This nanobody covers a largely hydrophobic stretch of strands, their neighboring loops and the C-terminal tail of its target, the molybdopterin synthase sulfur carrier subunit from Planctomycetota.

Target: MIRVEFYGIARARAGVAQVDIEAATLGAAVNLLGQKFPDLASECFQGQQLRSGYLANINGQQFTTDASHQLLDGDNLLILSADAGG

Starting nanobody: QVQLQESGGGLVQAGGSLRLSCAASGRTDSLNMMAWFRQTPGKEREFVAAIRLRSGETLYADSVKGRLTISRGNAKNTVSLQMNVLKPDDTAVYYCAAVTNIHGEVPAYWGQGTQVTVSS

This is the structural model for those sequences.
Amino acid sequence: MIRVEFYGIARARAGVAQVDIEAATLGAAVNLLGQKFPDLASECFQGQQLRSGYLANINGQQFTTDASHQLLDGDNLLILSADAGG
Amino acid sequence: QVQLQESGGGLVQAGGSLRLSCAASGRTDSLNMMAWFRQTPGKEREFVAAIRLRSGETLYADSVKGRLTISRGNAKNTVSLQMNVLKPDDTAVYYCAAVTNIHGEVPAYWGQGTQVTVSS
Repeated sequence: MIRVEFYGIARARAGVAQVDIEAATLGAAVNLLGQKFPDLASECFQGQQLRSGYLANINGQQFTTDASHQLLDGDNLLILSADAGG
Repeated sequence: QVQLQESGGGLVQAGGSLRLSCAASGRTDSLNMMAWFRQTPGKEREFVAAIRLRSGETLYADSVKGRLTISRGNAKNTVSLQMNVLKPDDTAVYYCAAVTNIHGEVPAYWGQGTQVTVSS
């Protein structure tokens, strides 16, 4: 079980502050979250990728946008807004 | 290649205030976001606040919203965390983080932390 927390625009589009999911990678998590929350998908996701301007943080340690990044049972996944571009 | 130096931690009574500061040095031209996380022994590092350096837009954890304020400092590549109405549960080591580009790899840099202790 992965605890997902949403911040900024992602929280507004998801309509909840957090949700628990089962996913083995960031891309799988993004896909599942997009199915659960269509408005989140349209604004913040592109397929299994985060759109430009968003990034993930895992366990308060690693920042990533890599869809293949592994997730382990008990991980806390934050979806954050960042400045676009770069 | 980016160094972060936190300052401003200390001991304060419940209900009190502290102001933390974090200064980034080195290759700072591509900094995208600076953030504060905190950690108590035996727990994972917890998100506190972030600021997007270009836009100035801020993000806050629910537990601190309205009490803690992140802002850009007077000096370039400096952020502050104004901490008001502090509670014993706010006791932690506070870490500053900086994130550079956000496509492909996402390099992140961390300071060594500054201790905040809130006595009841």

Numbering runs sequentially along each chain, without an antibody scheme. The structures and every effect on binding come from computation, not experiment. Each variant is compared with the parent, the best design so far.

## Variant 1

Q: Binder Arg54 in CDR2 touches target Asp83. In CDR3, Ile102 rests on target Gly53 and His103 grazes Thr65 and Gly86. Does R54K/I102D/H103N leave binding intact?

A: No, predicted binding suffers. Neither new CDR3 residue holds a contact, and Lys54 shifts to target Gly86. CDR2 loses hydrogen bonds to Asp83, a likely cost.

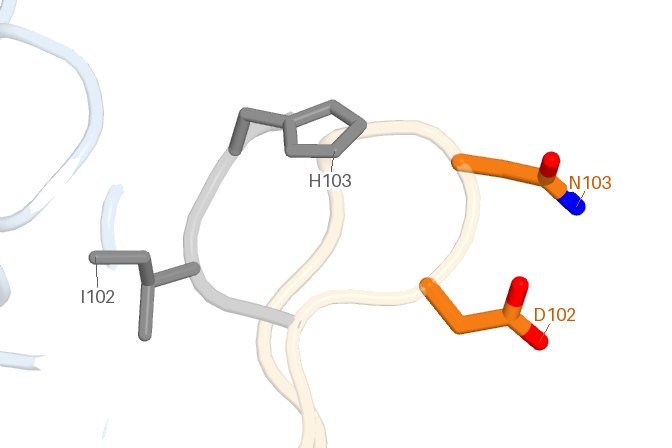
I102D/H103N, with the old binder overlaid on the new pose: old side chains are gray and new ones orange, while target residues, blue elsewhere, are too distant to draw. These views use one predicted model apiece and draw its polar contacts as dashes; a bond that most other predictions lack is treated as absent in the text.

## Variant 2

Q: Binder Asn32 in CDR1 and the Leu53 backbone hydrogen-bond to target Asp83, while Asn101 has no steady partner. What does N32S/L53T/N101L do?

A: It enhances predicted binding and becomes the parent. Ser32 adds a backbone bond to Asp83, and Thr53 keeps the existing one. Leu101 settles against target Gly53 and Leu55 and bonds to the Gly86 backbone. Both the added burial and the bonds may help.

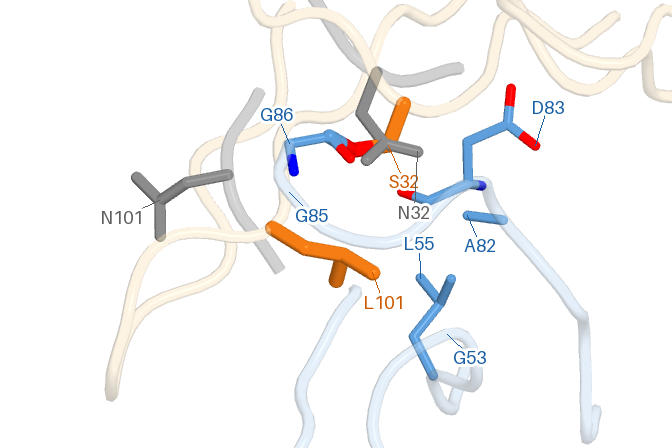
N32S and N101L near target Gly53, Leu55, Asp83 and Gly86.

## Variant 3

Q: Binder Ser32 holds target Asp83, and Leu101 touches Gly53, Leu55 and Gly86. Is S32R/L101F worse than the parent?

A: No, they are predicted to be comparable, so the parent stays. Arg32 keeps a backbone bond to Asp83, and Phe101 lies against target Leu55, Ala82 and Gly85. Both sites seem to have room for larger side chains.

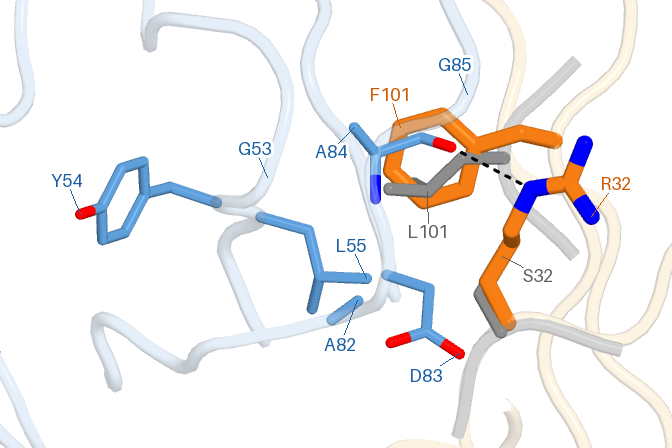
S32R/L101F near target Leu55, Ala82, Asp83 and Gly85.

## Variant 4

Q: Binder Leu31 has no steady contact, while Leu101 rests on target Gly53 and Leu55. After L31V/L101G, is binding more or less avid?

A: Much less avid, the prediction says. Neither new residue engages the target, and binder Ser32 and Arg52 lose bonds to Asp83. Removing the leucine side chain at 101 probably loosens the neighboring tail too.

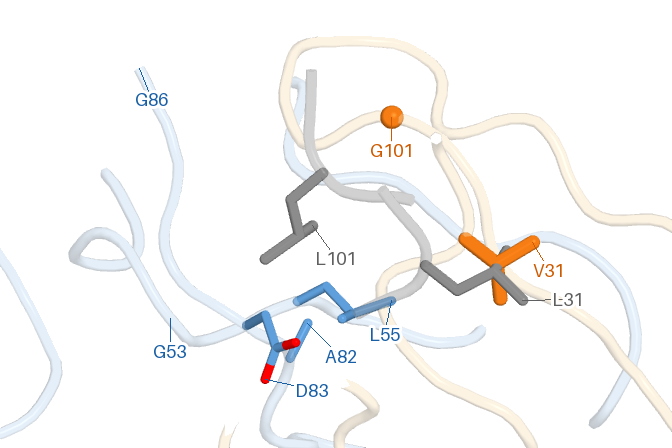
L31V/L101G with target Gly53, Leu55 and Asp83.

## Variant 5

Q: Binder Leu59 in CDR2 lies on target Tyr7 and Leu80, and Leu101 on Gly53 and Leu55. Is L59I/L101W expected to enhance or reduce affinity?

A: Neither is expected, and the parent stays. Ile59 only brushes its partners, while Trp101 spreads across target Ser52 to Tyr54, Thr65 and the tail. A gain at one site may offset a loss at the other.

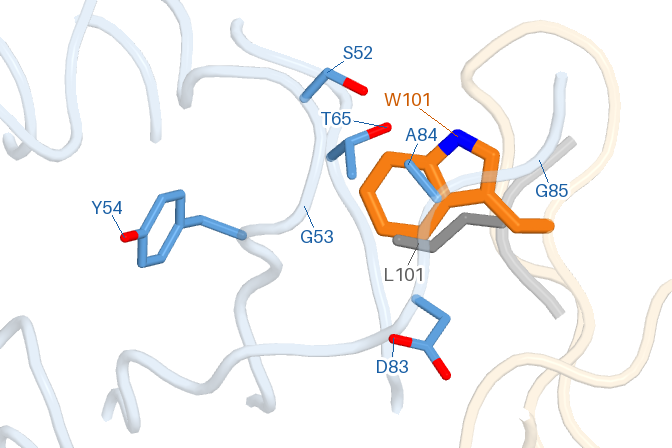
L101W beside target Ser52, Gly53, Tyr54 and Thr65.

## Variant 6

Q: The binder's Thr53 backbone bonds to target Asp83, Leu59 touches Tyr7 and Leu80, and Ala108 in CDR3 touches Phe63. Does T53Y/L59F/A108P leave binding intact?

A: No, predicted binding falls sharply. Tyr53 loses the bond, Phe59 trades target Leu80 for Ser81, and Pro108 still meets Phe63. The two rings may fit CDR2 poorly, though proline could also strain CDR3.

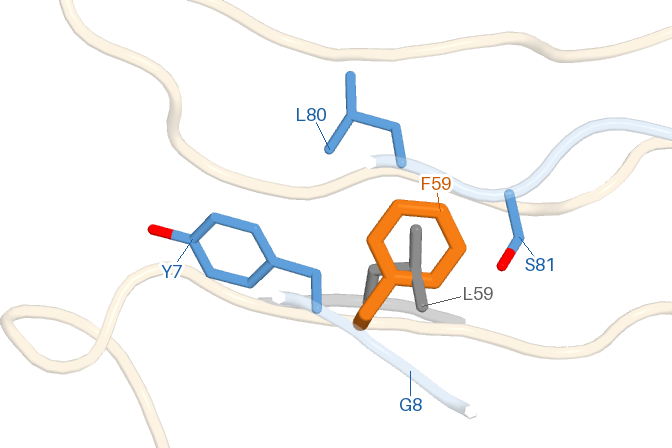
L59F near target Tyr7, Leu80 and Ser81.

## Variant 7

Q: Binder Leu59 covers target Tyr7 and Leu80, and Ala97 touches Phe63. What does L59Q/A97Y do?

A: It severely impairs predicted binding. Polar Gln59 leaves its hydrophobic partners to bond with the target's Ser81 backbone. Tyr97 touches Phe63, but framework Trp110 no longer does, suggesting crowding.

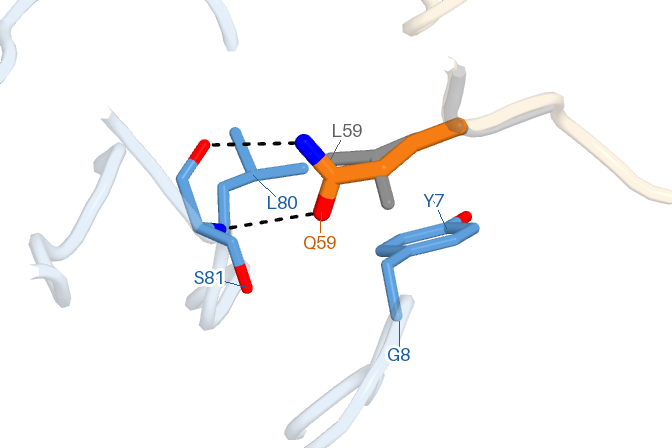
L59Q near target Tyr7, Leu80 and Ser81.

## Variant 8

Q: Binder Ser32 bonds to target Asp83, and Val106 in CDR3 sits on Phe63, Thr64 and Thr65. Is S32K/V106H worse than the parent?

A: Yes, far worse by prediction. Lys32 loses contact, and His106 keeps only Thr65, now with a hydrogen bond. That seems poor compensation for weaker holds on Asp83 and Phe63. Length and charge alone cannot explain the lysine, since arginine was tolerated.

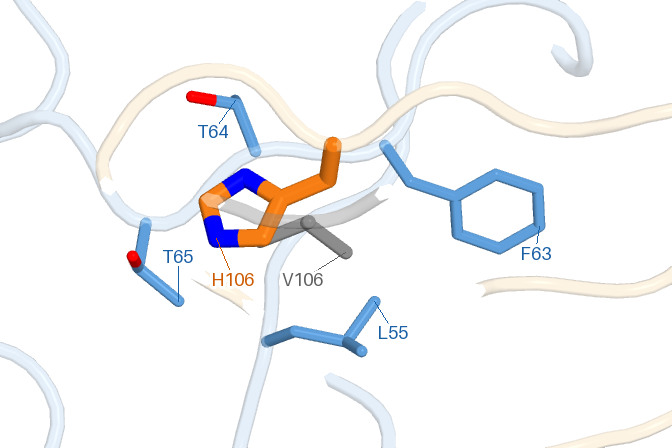
V106H beside target Phe63, Thr64 and Thr65.

## Variant 9

Q: Binder Arg52 forms a salt bridge with target Asp83, Arg54 bonds to it through its backbone, and Leu101 touches Gly53 and Leu55. After R52Y/R54Y/L101I, is binding more or less avid?

A: Less avid, as modelled. Tyr52 still lies along the tail, but Tyr54 disengages and Ile101 touches only target Ala82. Binder Ser32 also loses its Asp83 bonds, so a looser grip on the tail is the likely cause.

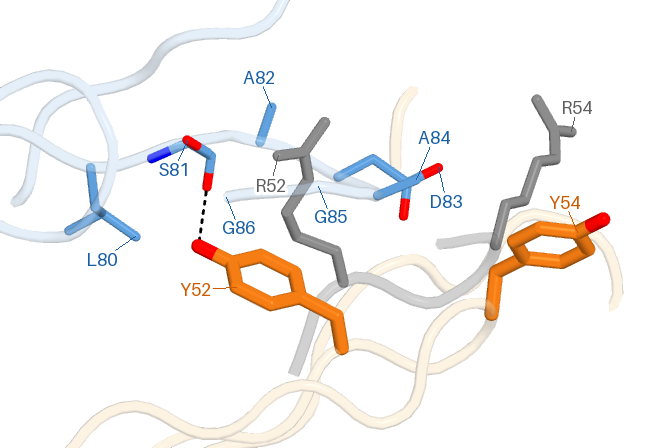
R52Y/R54Y near target Ser81, Ala82 and Asp83.

## Variant 10

Q: Binder Ser55 bonds to target Asp83 through both backbone and side chain, and Leu101 rests on Gly53 and Leu55. Is S55Y/L101V expected to enhance or reduce affinity?

A: A large reduction is expected. Neither replacement keeps a steady contact. Tyrosine probably cannot place its hydroxyl where serine's sat, and valine may be too short to reach.

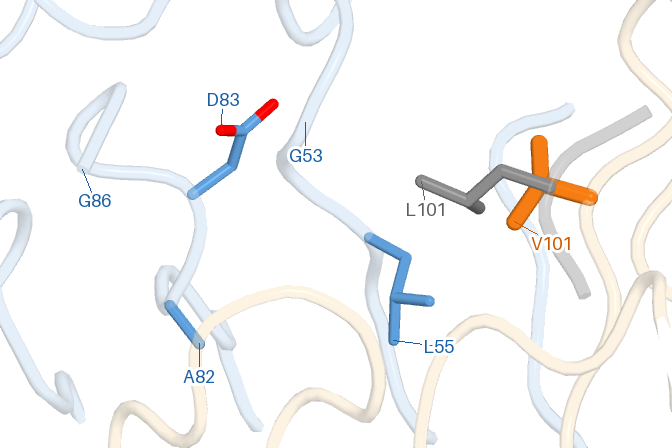
L101V with target Gly53, Leu55 and Asp83.

## Variant 11

Q: Binder Glu105 has no steady partner, and Val106 touches target Phe63, Thr64 and Thr65. Does E105R/V106A leave binding intact?

A: Yes, and predicted binding improves, making this the parent. Arg105 just grazes Thr65, while Ala106 keeps Phe63 and Thr64. Binder Phe37 now reaches target Leu78, and Val99 reaches Leu55. A smaller side chain may let the surfaces settle closer, though the charge reversal could also matter.

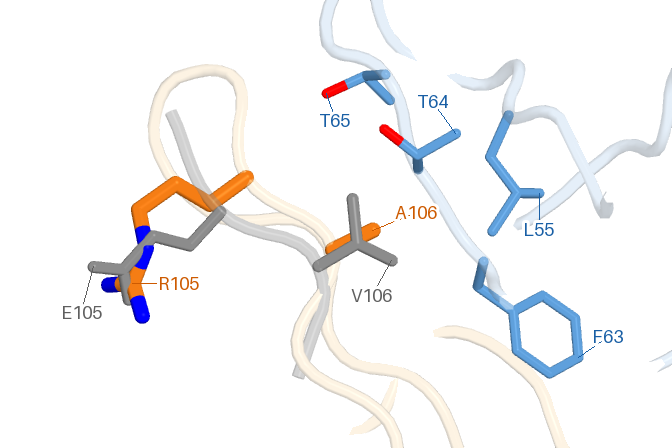
E105R/V106A near target Phe63, Thr64 and Thr65.

## Variant 12

Q: Binder Arg54 bonds to target Asp83 and Ala84, Leu101 touches Gly53, Leu55 and Ala82, and the Gly104 backbone bonds to Thr65. What does R54S/L101I/G104P do?

A: It greatly weakens predicted binding. Ser54 bonds to Asp83 but loses Ala84, and Ile101 keeps only Leu55. Pro104, which has no backbone NH and restricts the loop, loses the Thr65 bond. All three may contribute.

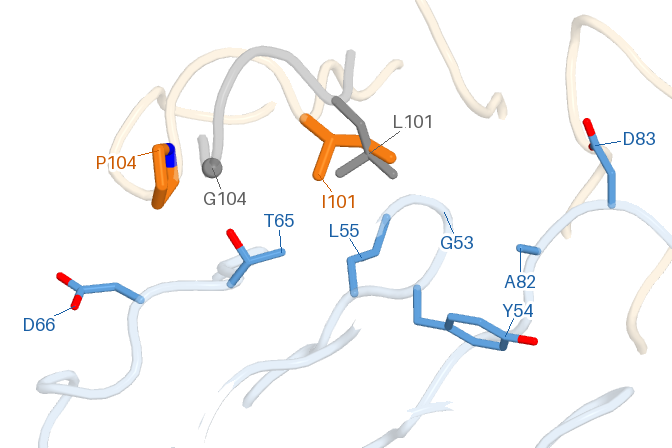
L101I and G104P near target Leu55, Thr65 and Ala82.

## Variant 13

Q: Binder Thr53 and Arg54 hold target Asp83, and Leu59 covers Tyr7 and Leu80. Is T53S/R54D/L59R worse than the parent?

A: Yes, it is predicted to be far worse, with no reliable bound arrangement to read contacts from. Plausibly, Asp54 repels Asp83 and Arg59 puts charge on a hydrophobic patch.

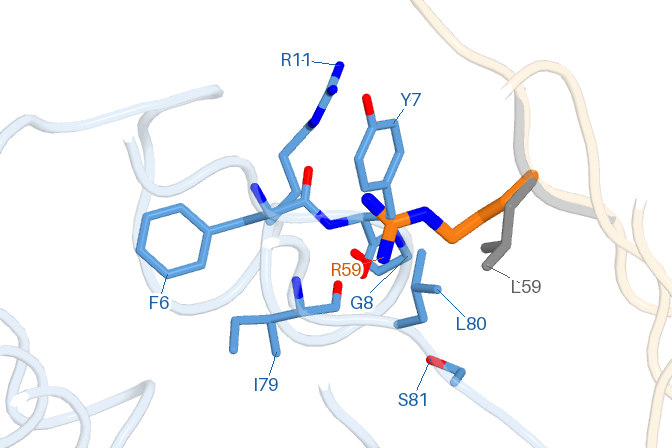
L59R, overlaid on the parent's pose, near target Tyr7, Arg11 and Leu80.

## Variant 14

Q: Binder Arg54 holds target Asp83 and Ala84, Leu101 touches Gly53, Leu55 and Ala82, and Ala108 touches Phe63. After R54K/L101M/A108Q, is binding more or less avid?

A: Apparently neither in the prediction, so the parent stays. Lys54 retains Asp83, and flexible Met101 retains Leu55 and Ala82. Gln108 bonds to the target backbone at Gln61 and Phe63, perhaps offsetting contacts lost by binder Ala106. Lysine's acceptance here hints that variant 1 suffered from its CDR3 swaps.

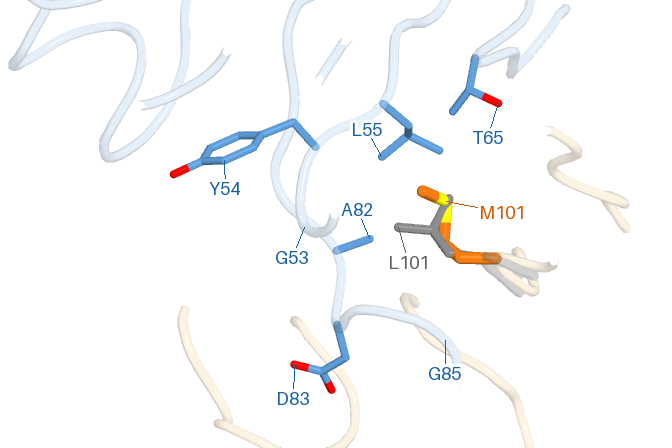
L101M near target Leu55, Thr65 and Ala82.

## Variant 15

Q: Binder Met34 and Pro107 have no steady contacts, and Arg52 now simply lies along target Ser81 to Asp83. Is M34R/R52L/P107T expected to enhance or reduce affinity?

A: Enhancement is expected, and this becomes the parent. Leu52 keeps Ser81 and Ala82, Arg34 and Thr107 stay off the target, and binder Met33 moves from target Phe63 to Leu80. The contacts do not clearly explain the gain.

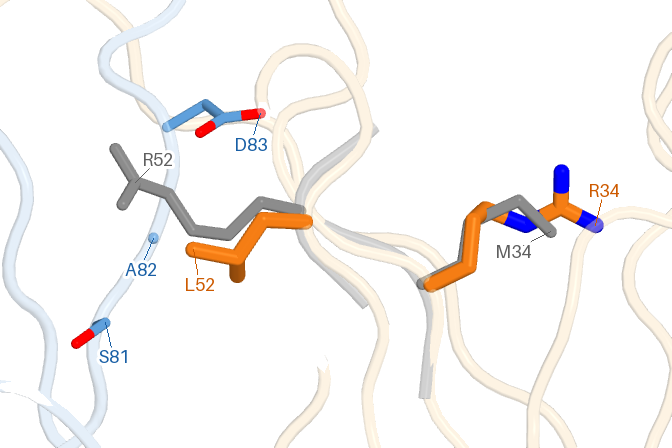
R52L and M34R with target Ser81, Ala82 and Asp83.

## Variant 16

Q: Binder Ser32 bonds to the target backbone at Asp83 and Gly85, and the Thr53 backbone bonds to Asp83. Does S32N/T53A leave binding intact?

A: Yes, predicted binding is essentially untouched, and the parent stays. Ala53 keeps its bond, which needs no particular side chain. Asn32 only brushes Asp83, so serine's bonds seem dispensable here.

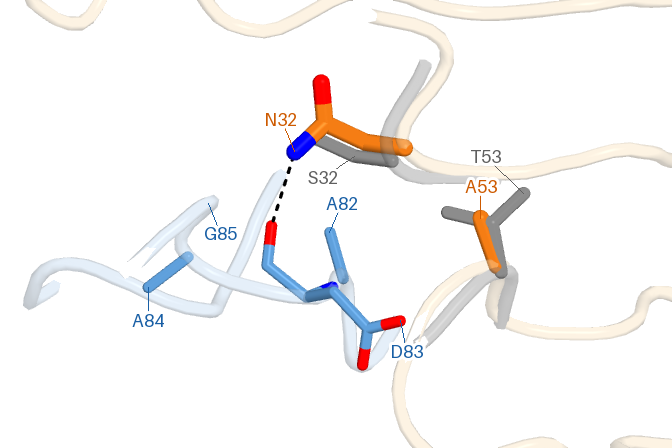
S32N/T53A near target Asp83 and Gly85.

## Variant 17

Q: Binder Ser32 holds the target's tail, Ala97 grazes target Phe63, and Val99 rests on it. What does S32K/A97S/V99L do?

A: It badly impairs predicted binding, and no trustworthy complex emerges. Lys32 is suspect for a second time, but added polarity and bulk around Phe63 could equally be responsible.

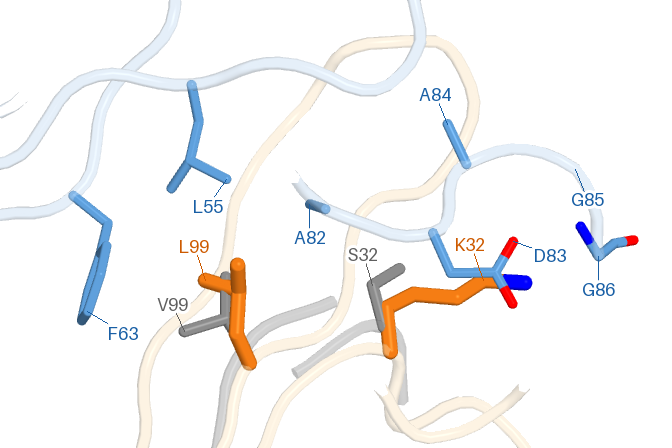
S32K and V99L with target Leu55, Phe63 and Asp83.

## What the target wants

The best design is variant 15, predicted to bind far better than the start. It carries N32S/L53T/N101L, E105R/V106A and M34R/R52L/P107T.

Final nanobody: QVQLQESGGGLVQAGGSLRLSCAASGRTDSLSMRAWFRQTPGKEREFVAAILTRSGETLYADSVKGRLTISRGNAKNTVSLQMNVLKPDDTAVYYCAAVTLIHGRATAYWGQGTQVTVSS

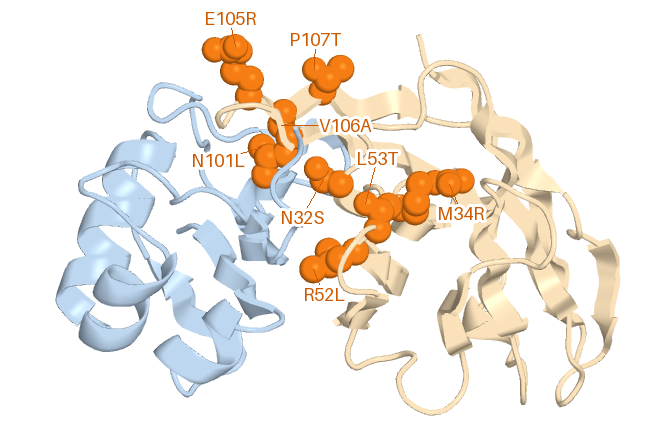
The final complex, with the target pale blue, the binder pale orange and changed side chains as orange spheres.

The predictions favor hydrogen bonds around target Asp83, supplied by binder Ser32, Ser55 and the CDR2 backbone. Arginine or lysine suits binder position 54, and leucine can replace arginine at 52.

They also favor hydrophobic cover on the strands. Binder Phe37, Val99, Ala106, Ala108 and Trp110 surround target Phe63, while Phe47 and Leu59 cover Tyr7 and, between them, Leu78 and Leu80. At the edges, binder Asp62 pairs with target Arg11 and Gly104 bonds to Thr65. Binder position 101 does best with leucine and tolerates methionine or a large aromatic.

The swaps to avoid appear only in variants with poorer predictions: glycine, valine or isoleucine at 101, tyrosine at 52 through 55, polar or aromatic residues at 59, lysine at 32, replacements for Ala97, histidine at 106, and proline at 104 or 108. Every variant combines swaps, so these preferences remain inferences.